# Side-chain variation at a nanobody interface with a MIP18 family-like domain

A surface that mixes hydrocarbon with charge poses a chemical problem: a binder must cover the nonpolar groups without stripping water from charges it cannot pair. The site examined here, on a MIP18 family-like domain-containing protein, presented such a mixture across loops, helices and a strand. All structures and binding effects described were predicted by a model, and none was measured experimentally.

Target sequence: MVTKEEVIEVLKSCYDPEIPINIIDLGLVYGIEIKEDRVHIKMTLTAPGCPMGGLIAEDVKRKVEAIKGVKEAEVELVWEPPWTPDRISEDAMRKITE

Starting nanobody: QVQLVETGGGLVQPGGSLRLSCTASGFTSNLYNMNWVRQAPGKGLEWLSGIDGLGFLITYADSVKGRFTISRDNAKNTLYLQMNSLQPDDTAVYFCAKKEVSLQGGRIRIIRDIWGQGTQVTVSS

A model of the two together, with the target as the first chain:
Amino acid sequence: MVTKEEVIEVLKSCYDPEIPINIIDLGLVYGIEIKEDRVHIKMTLTAPGCPMGGLIAEDVKRKVEAIKGVKEAEVELVWEPPWTPDRISEDAMRKITE
Amino acid sequence: QVQLVETGGGLVQPGGSLRLSCTASGFTSNLYNMNWVRQAPGKGLEWLSGIDGLGFLITYADSVKGRFTISRDNAKNTLYLQMNSLQPDDTAVYFCAKKEVSLQGGRIRIIRDIWGQGTQVTVSS
């Protein structure tokens, strides 16, 4: 059974189209639900209405489905609540200051 | 004006429990990441735990994992730290904290750290 930690590690290889920081560190992922071999990901982007949204969602779906034990991933793009920079992770802030 | 206020500290015997609260006010959103940090007498700051704005990403320092539980109630703008199995070396001032960050033109800038005044926890016989 896939773990939330395994999904998070894979999501760190997915990036926002505007900012070259992964979607976990940017705080773009709002939720991860795992039911046996199915993964549901709720996320947003830094720019609402971004035309790259479908491409990013497909990239996330593909990478999560590549995890051993995952048969299907579903990505839900949401715009509420709106993203703010206060969601950026401590890890990302540390990397900026190094 | 933005403000964080910690409450719930006090004197407790070894093995006891306390629940700390941190109430946030003056913020326009409740999606920000929050942290608990403590400072023991004569020592530096020690990060204890962090929680994301939606409560799904939670992390703990090894020193408190299994004994402390972070949670939040966004309807009340309140962060909690449940502390169990307290020992004398948990004696410290406990703070809640968040970073204020801006993003302009693809650049991330730390505006400031926002801290509460702290609440004293004393574990003693």

Residues were numbered sequentially along each chain, without an antibody scheme. Each trial altered the current lead, the best binder up to that point.

## CDR1 and CDR2 around the target's R87

Trial 1 combined L31N and D52N. The binder's L31 had touched target P81 and made a backbone hydrogen bond to R87, with which D52 formed a salt bridge. If made, these changes would probably compromise binding. No reliable pose emerged, leaving the roles of lost hydrocarbon and lost charge unresolved.

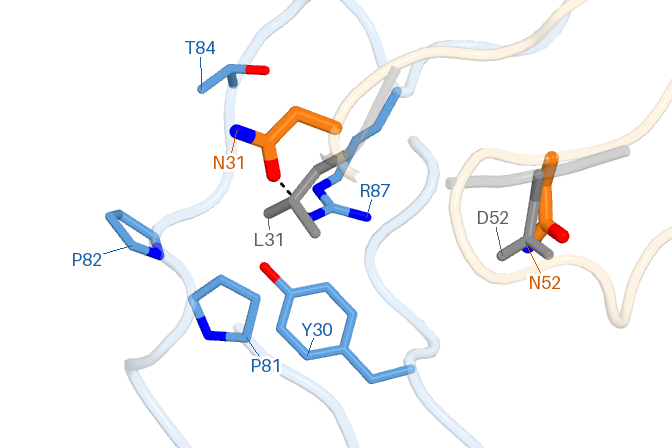
L31N and D52N, with old side chains gray, new ones orange, and target residues including P81 and R87 blue. These views use one predicted model apiece and draw its polar contacts as dashes; the text follows the consensus of the predictions, so the two can differ.

Trial 2 paired N33W with L54E. N33 had hydrogen-bonded to the backbone of target R87, while L54 lay against Y30 and R87. Per the model, binding rose sharply, and this variant became the current lead. W33 covered target I88, S89 and E90 and made a main-chain hydrogen bond with D86, while E54 replaced D52 as the binder's salt-bridge partner for R87. Broader loop coverage and the new pairing may both have contributed.

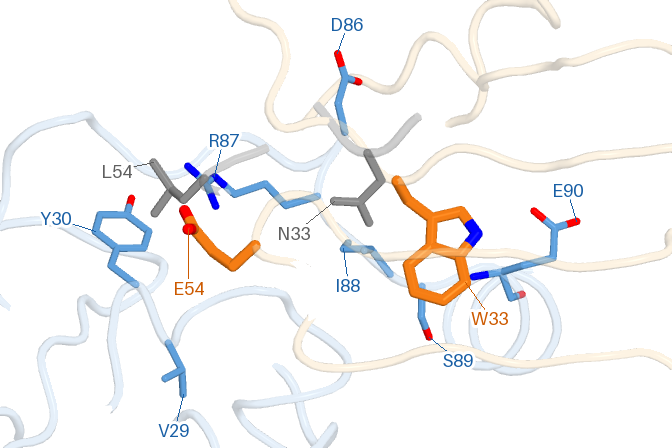
N33W and L54E beside target Y30 and D86 through E90.

## The CDRs along the target's helices and W83–S89 loop

Trial 3 introduced L57I, where leucine had met target I24 and D25, and V101N, where valine had met P85, D86 and M93. In summary, predicted binding barely moved, and the current lead stood. I57 touched target I8 and I24, and N101 added a hydrogen bond to the P85 backbone, perhaps offsetting the cost of burying an amide.

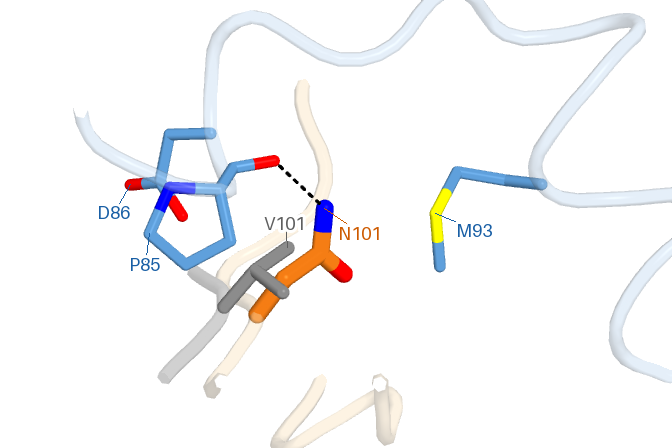
V101N beside target P85, D86 and M93.

Trial 4 considered W33N and L103V, at positions that had covered target I88 through E90, and W83 and P85, respectively. The pair tended to worsen modelled binding greatly. Both changes removed nonpolar surface, but without a dependable pose neither could be singled out.

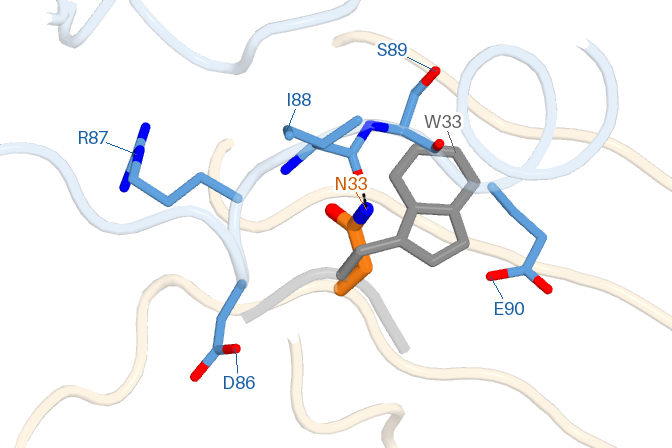
W33N beside target D86 through E90.

Trial 5 made I108Y in CDR3, where isoleucine had contacted target I19, I88, M93 and I96. With this change, binding would be expected to improve, and it entered the current lead. Tyrosine kept I19 and I96 but exchanged the others for W83 and P85. Aromatic rings associate favorably with tryptophan and proline, a plausible source of the gain.

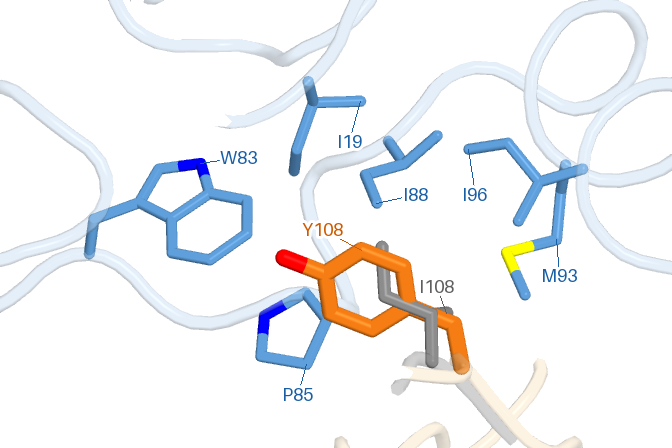
I108Y among target I19, W83, P85 and I96.

Trial 6 tested Y32F at a CDR1 residue resting against target D86. Per the model, binding moved neither up nor down, and the change was set aside. Phenylalanine kept the contact, suggesting that the hydroxyl added little.

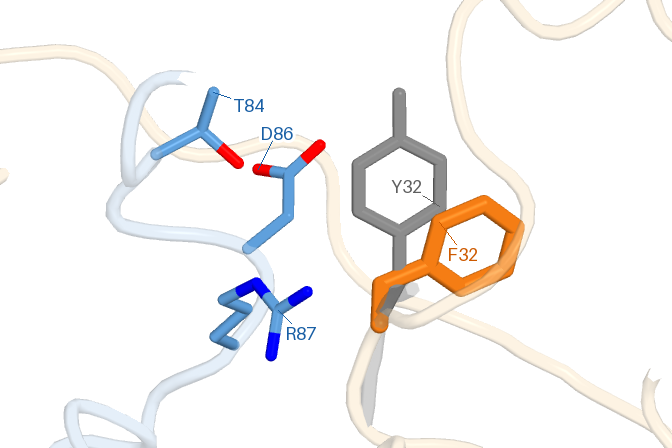
Y32F beside target T84, D86 and R87.

## The target's strand and charged residues

Trial 7 combined Y32F, F56I and Y108F. Y32 had touched target D86; F56 had spanned K4, I8 and V29 through I32; and Y108 had met I19, W83, P85 and I96. The direction of predicted binding was upward, and all three changes were carried forward. F32 kept its contact, I56 gave up target K4 and I32, and F108 traded W83 for I88, while the binder's L103 engaged W83 and P85. Nonpolar fit may have improved, although this trial isolated no single cause.

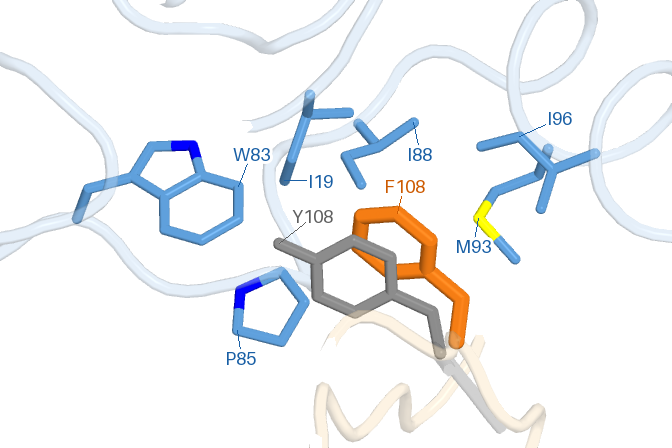
Y108F among target I19, W83, P85 and I88.

Trial 8 considered K99A, at a CDR3 lysine that had formed a salt bridge with target E90. The change weakened computed binding severely, and the binder could not be placed with confidence. Alanine could neither reach nor neutralize the carboxylate, which suggested that this ion pair helped anchor the interface.

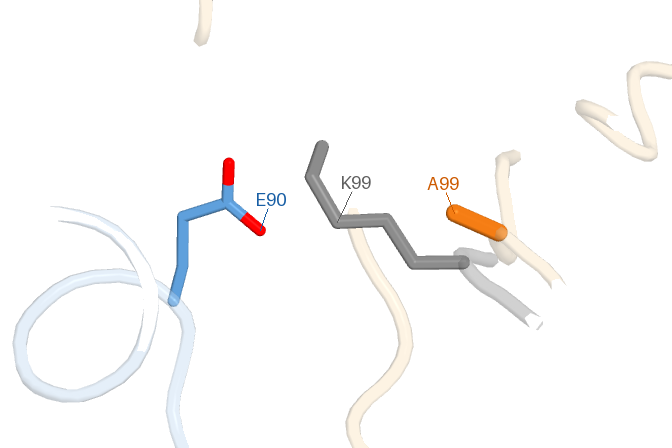
K99A, laid onto the earlier design's pose, beside target E90.

Trial 9 made W33N alone, replacing the ring that lay across target I88, S89 and E90. Were this change made, binding would be expected to suffer greatly. Asparagine hydrogen-bonded to the backbone of target R87 and I88, but these bonds apparently could not replace the indole's broad contact.

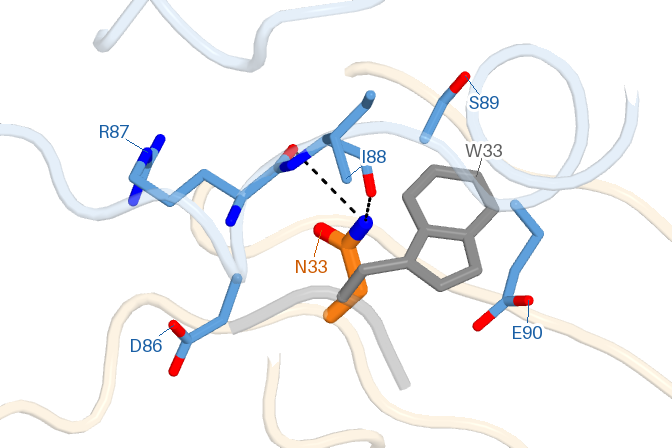
W33N beside target R87, I88, S89 and E90.

Trial 10 introduced L31W and E54W. L31 had leaned on target R87, while E54 had touched Y30 and paired with the R87 charge. Modelled binding moved upward, and both tryptophans joined the current lead. W31 met target P81, and W54 covered Y30, P81 and R87. Together, the rings seemingly outweighed the lost salt bridge, consistent with arginine's ability to lie against aromatic faces.

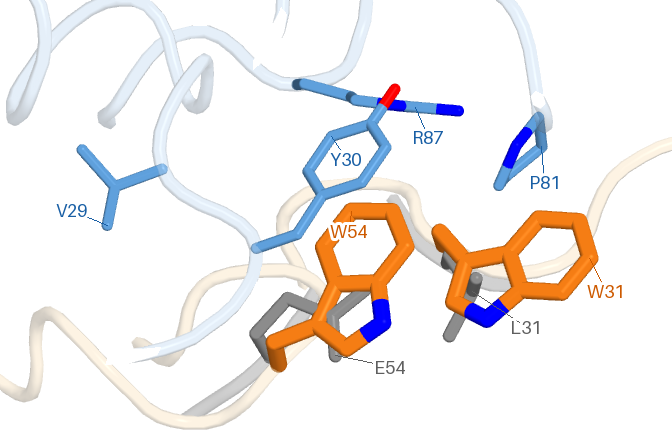
E54W and L31W beside target Y30, P81 and R87.

Trial 11 combined W33N, W54G and I110T. W33 had covered target I88 through E90, W54 had covered Y30, P81 and R87, and I110 had touched M93. In sum, predicted binding fell steeply. N33 formed hydrogen bonds to the target backbone, while G54 and T110 only grazed the surface. Reduced nonpolar burial was the likely cause.

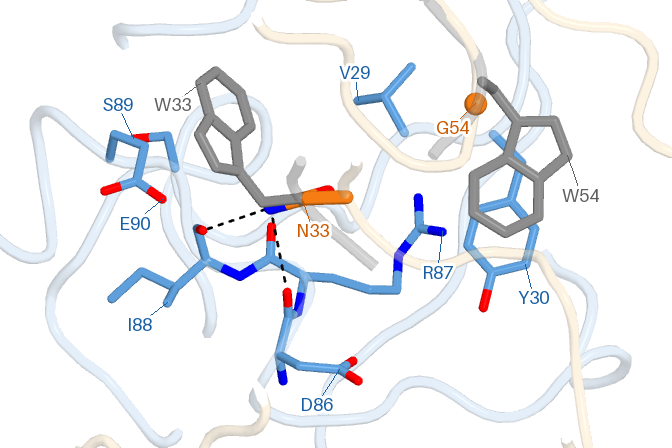
W33N and W54G beside target Y30 and D86 through E90.

## The nonpolar surfaces facing CDR2 and CDR3

Trial 12 considered S29N and L57F. Serine had only brushed target R87, and leucine had rested on I24. The pair tended to worsen predicted binding greatly and yielded no trustworthy pose. Crowding by the phenyl ring was conceivable, but there were no contacts from which to judge.

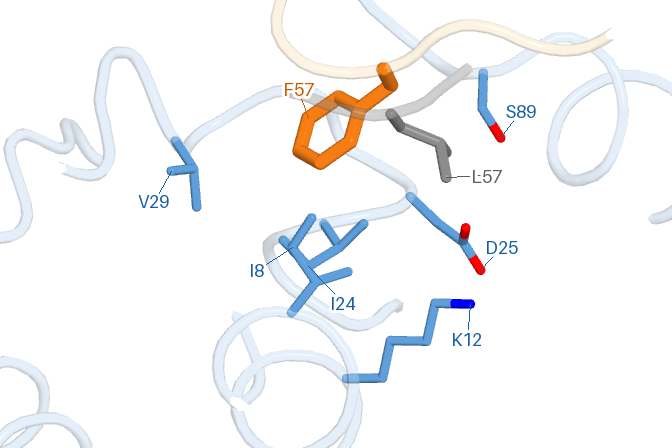
L57F near target I8, K12, I24 and D25.

Trial 13 paired I56F with F108P. I56 had touched target I8, V29, G31 and I32, while F108 lay among I19, I21, L26, W83, P85, I88, M93 and I96. If both changes were made, binding would probably be badly compromised. F56 touched only target Y30 and G31, and P108 lost I21, L26, W83 and P85. Proline probably underfilled this patch, though either change could have been costly.

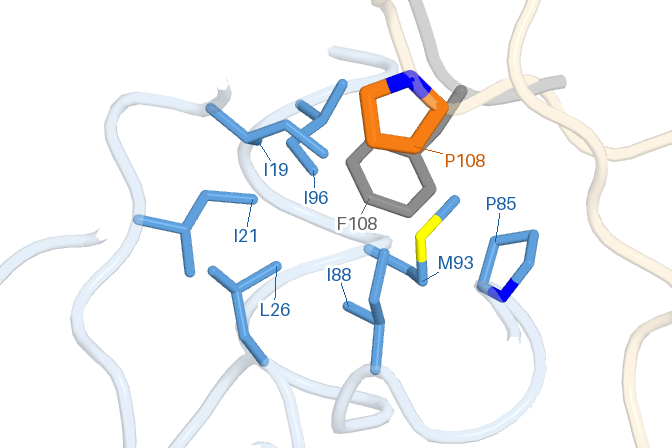
F108P among target I19, I21, L26, P85 and I96.

Trial 14 combined W33N, L103V and R107K. W33 had covered target I88 through E90, L103 had reached I19, W83 and P85, and R107 had no persistent partner. Per the model, binding dropped sharply. N33 shifted toward target R87, V103 retained only P85, and K107 remained unengaged. Since W33N alone had sufficed for a large predicted loss, the other changes' effects remained uncertain.

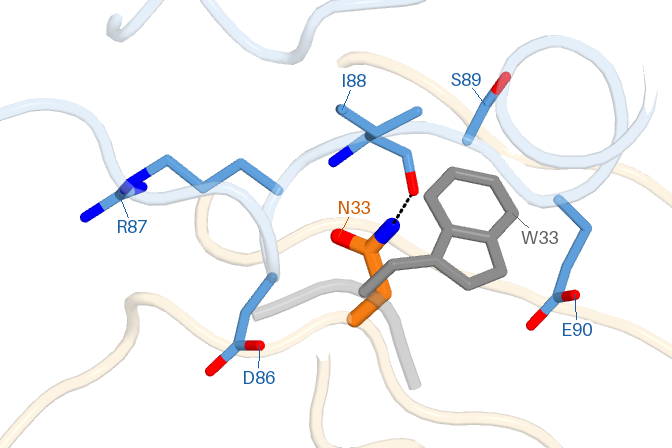
W33N beside the target segment from D86 to E90.

Trial 15 isolated I56F, where isoleucine had sat against target I8, V29, G31 and I32. The computed direction for binding was steeply downward. Phenylalanine kept those partners and added K4 and Y30, so the contacts did not explain the loss. The smaller, branched side chain may have fitted with less strain.

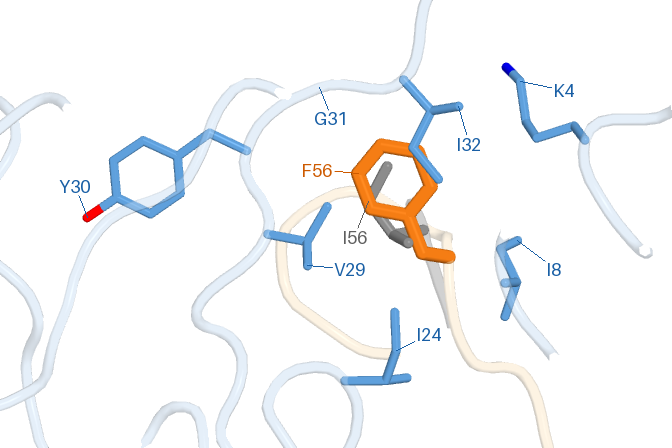
I56F beside target K4, I8 and V29 through I32.

Trial 16 considered V101Y and F108P. Valine had touched target P85, D86 and M93, and phenylalanine had filled the patch around I19 and I96. Together the changes greatly worsened predicted binding. Y101 preserved valine's partners, whereas P108 retained only target I88 and M93. This implicated the proline, which might also have distorted CDR3, without isolating it.

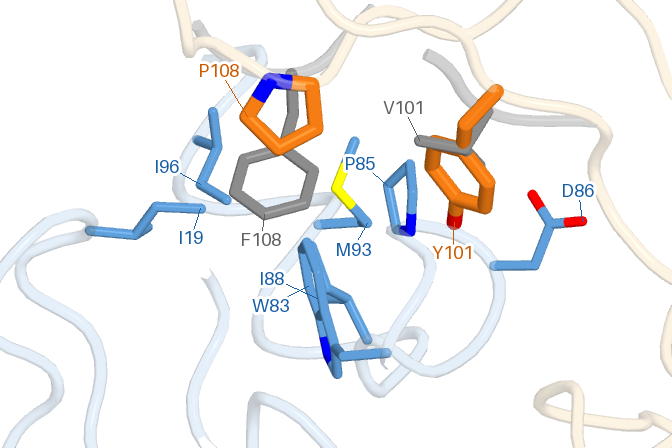
F108P and V101Y among target I19, P85, D86 and M93.

## What the target favored

The best design came from trial 10 and carried L31W, Y32F, N33W, L54W, F56I and I108F. Its interface was modelled with confidence, and its predicted binding far exceeded that of the start.

Final sequence: QVQLVETGGGLVQPGGSLRLSCTASGFTSNWFWMNWVRQAPGKGLEWLSGIDGWGILITYADSVKGRFTISRDNAKNTLYLQMNSLQPDDTAVYFCAKKEVSLQGGRFRIIRDIWGQGTQVTVSS

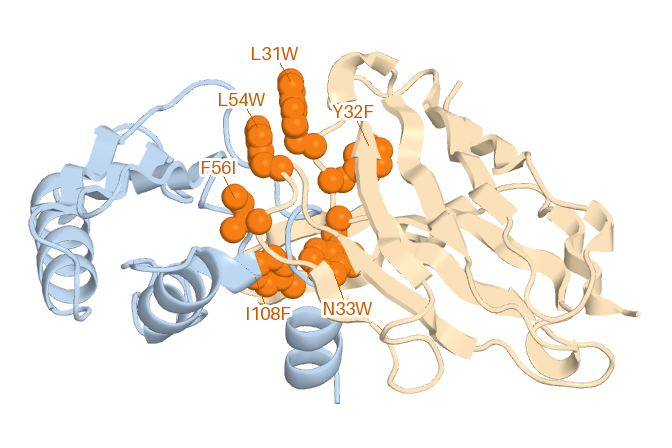
The final complex, with the target pale blue, the binder pale orange and side chains differing from the start as orange spheres.

The predictions favored tryptophan at binder position 33, across target I88 through E90, and an aromatic ring at 108, in the patch around I19, P85 and I96. They preferred isoleucine to phenylalanine at 56, beside the target's strand, and favored tryptophans at 31 and 54, tested together, around P81 and R87. The binder's K99 supplied positive charge opposite E90, and K98, never varied, did likewise opposite D86. Aliphatic residues at 57, 101, 103 and 110 added nonpolar contacts, although none was tested alone.

The predictions most clearly disfavored asparagine at 33, alanine at 99 and phenylalanine at 56, while proline at 108 fared poorly in both its combinations. Overall, they favored well-fitted nonpolar surfaces supported by lysines facing the target's carboxylates, and extra contacts or hydrogen bonds alone did not assure a gain.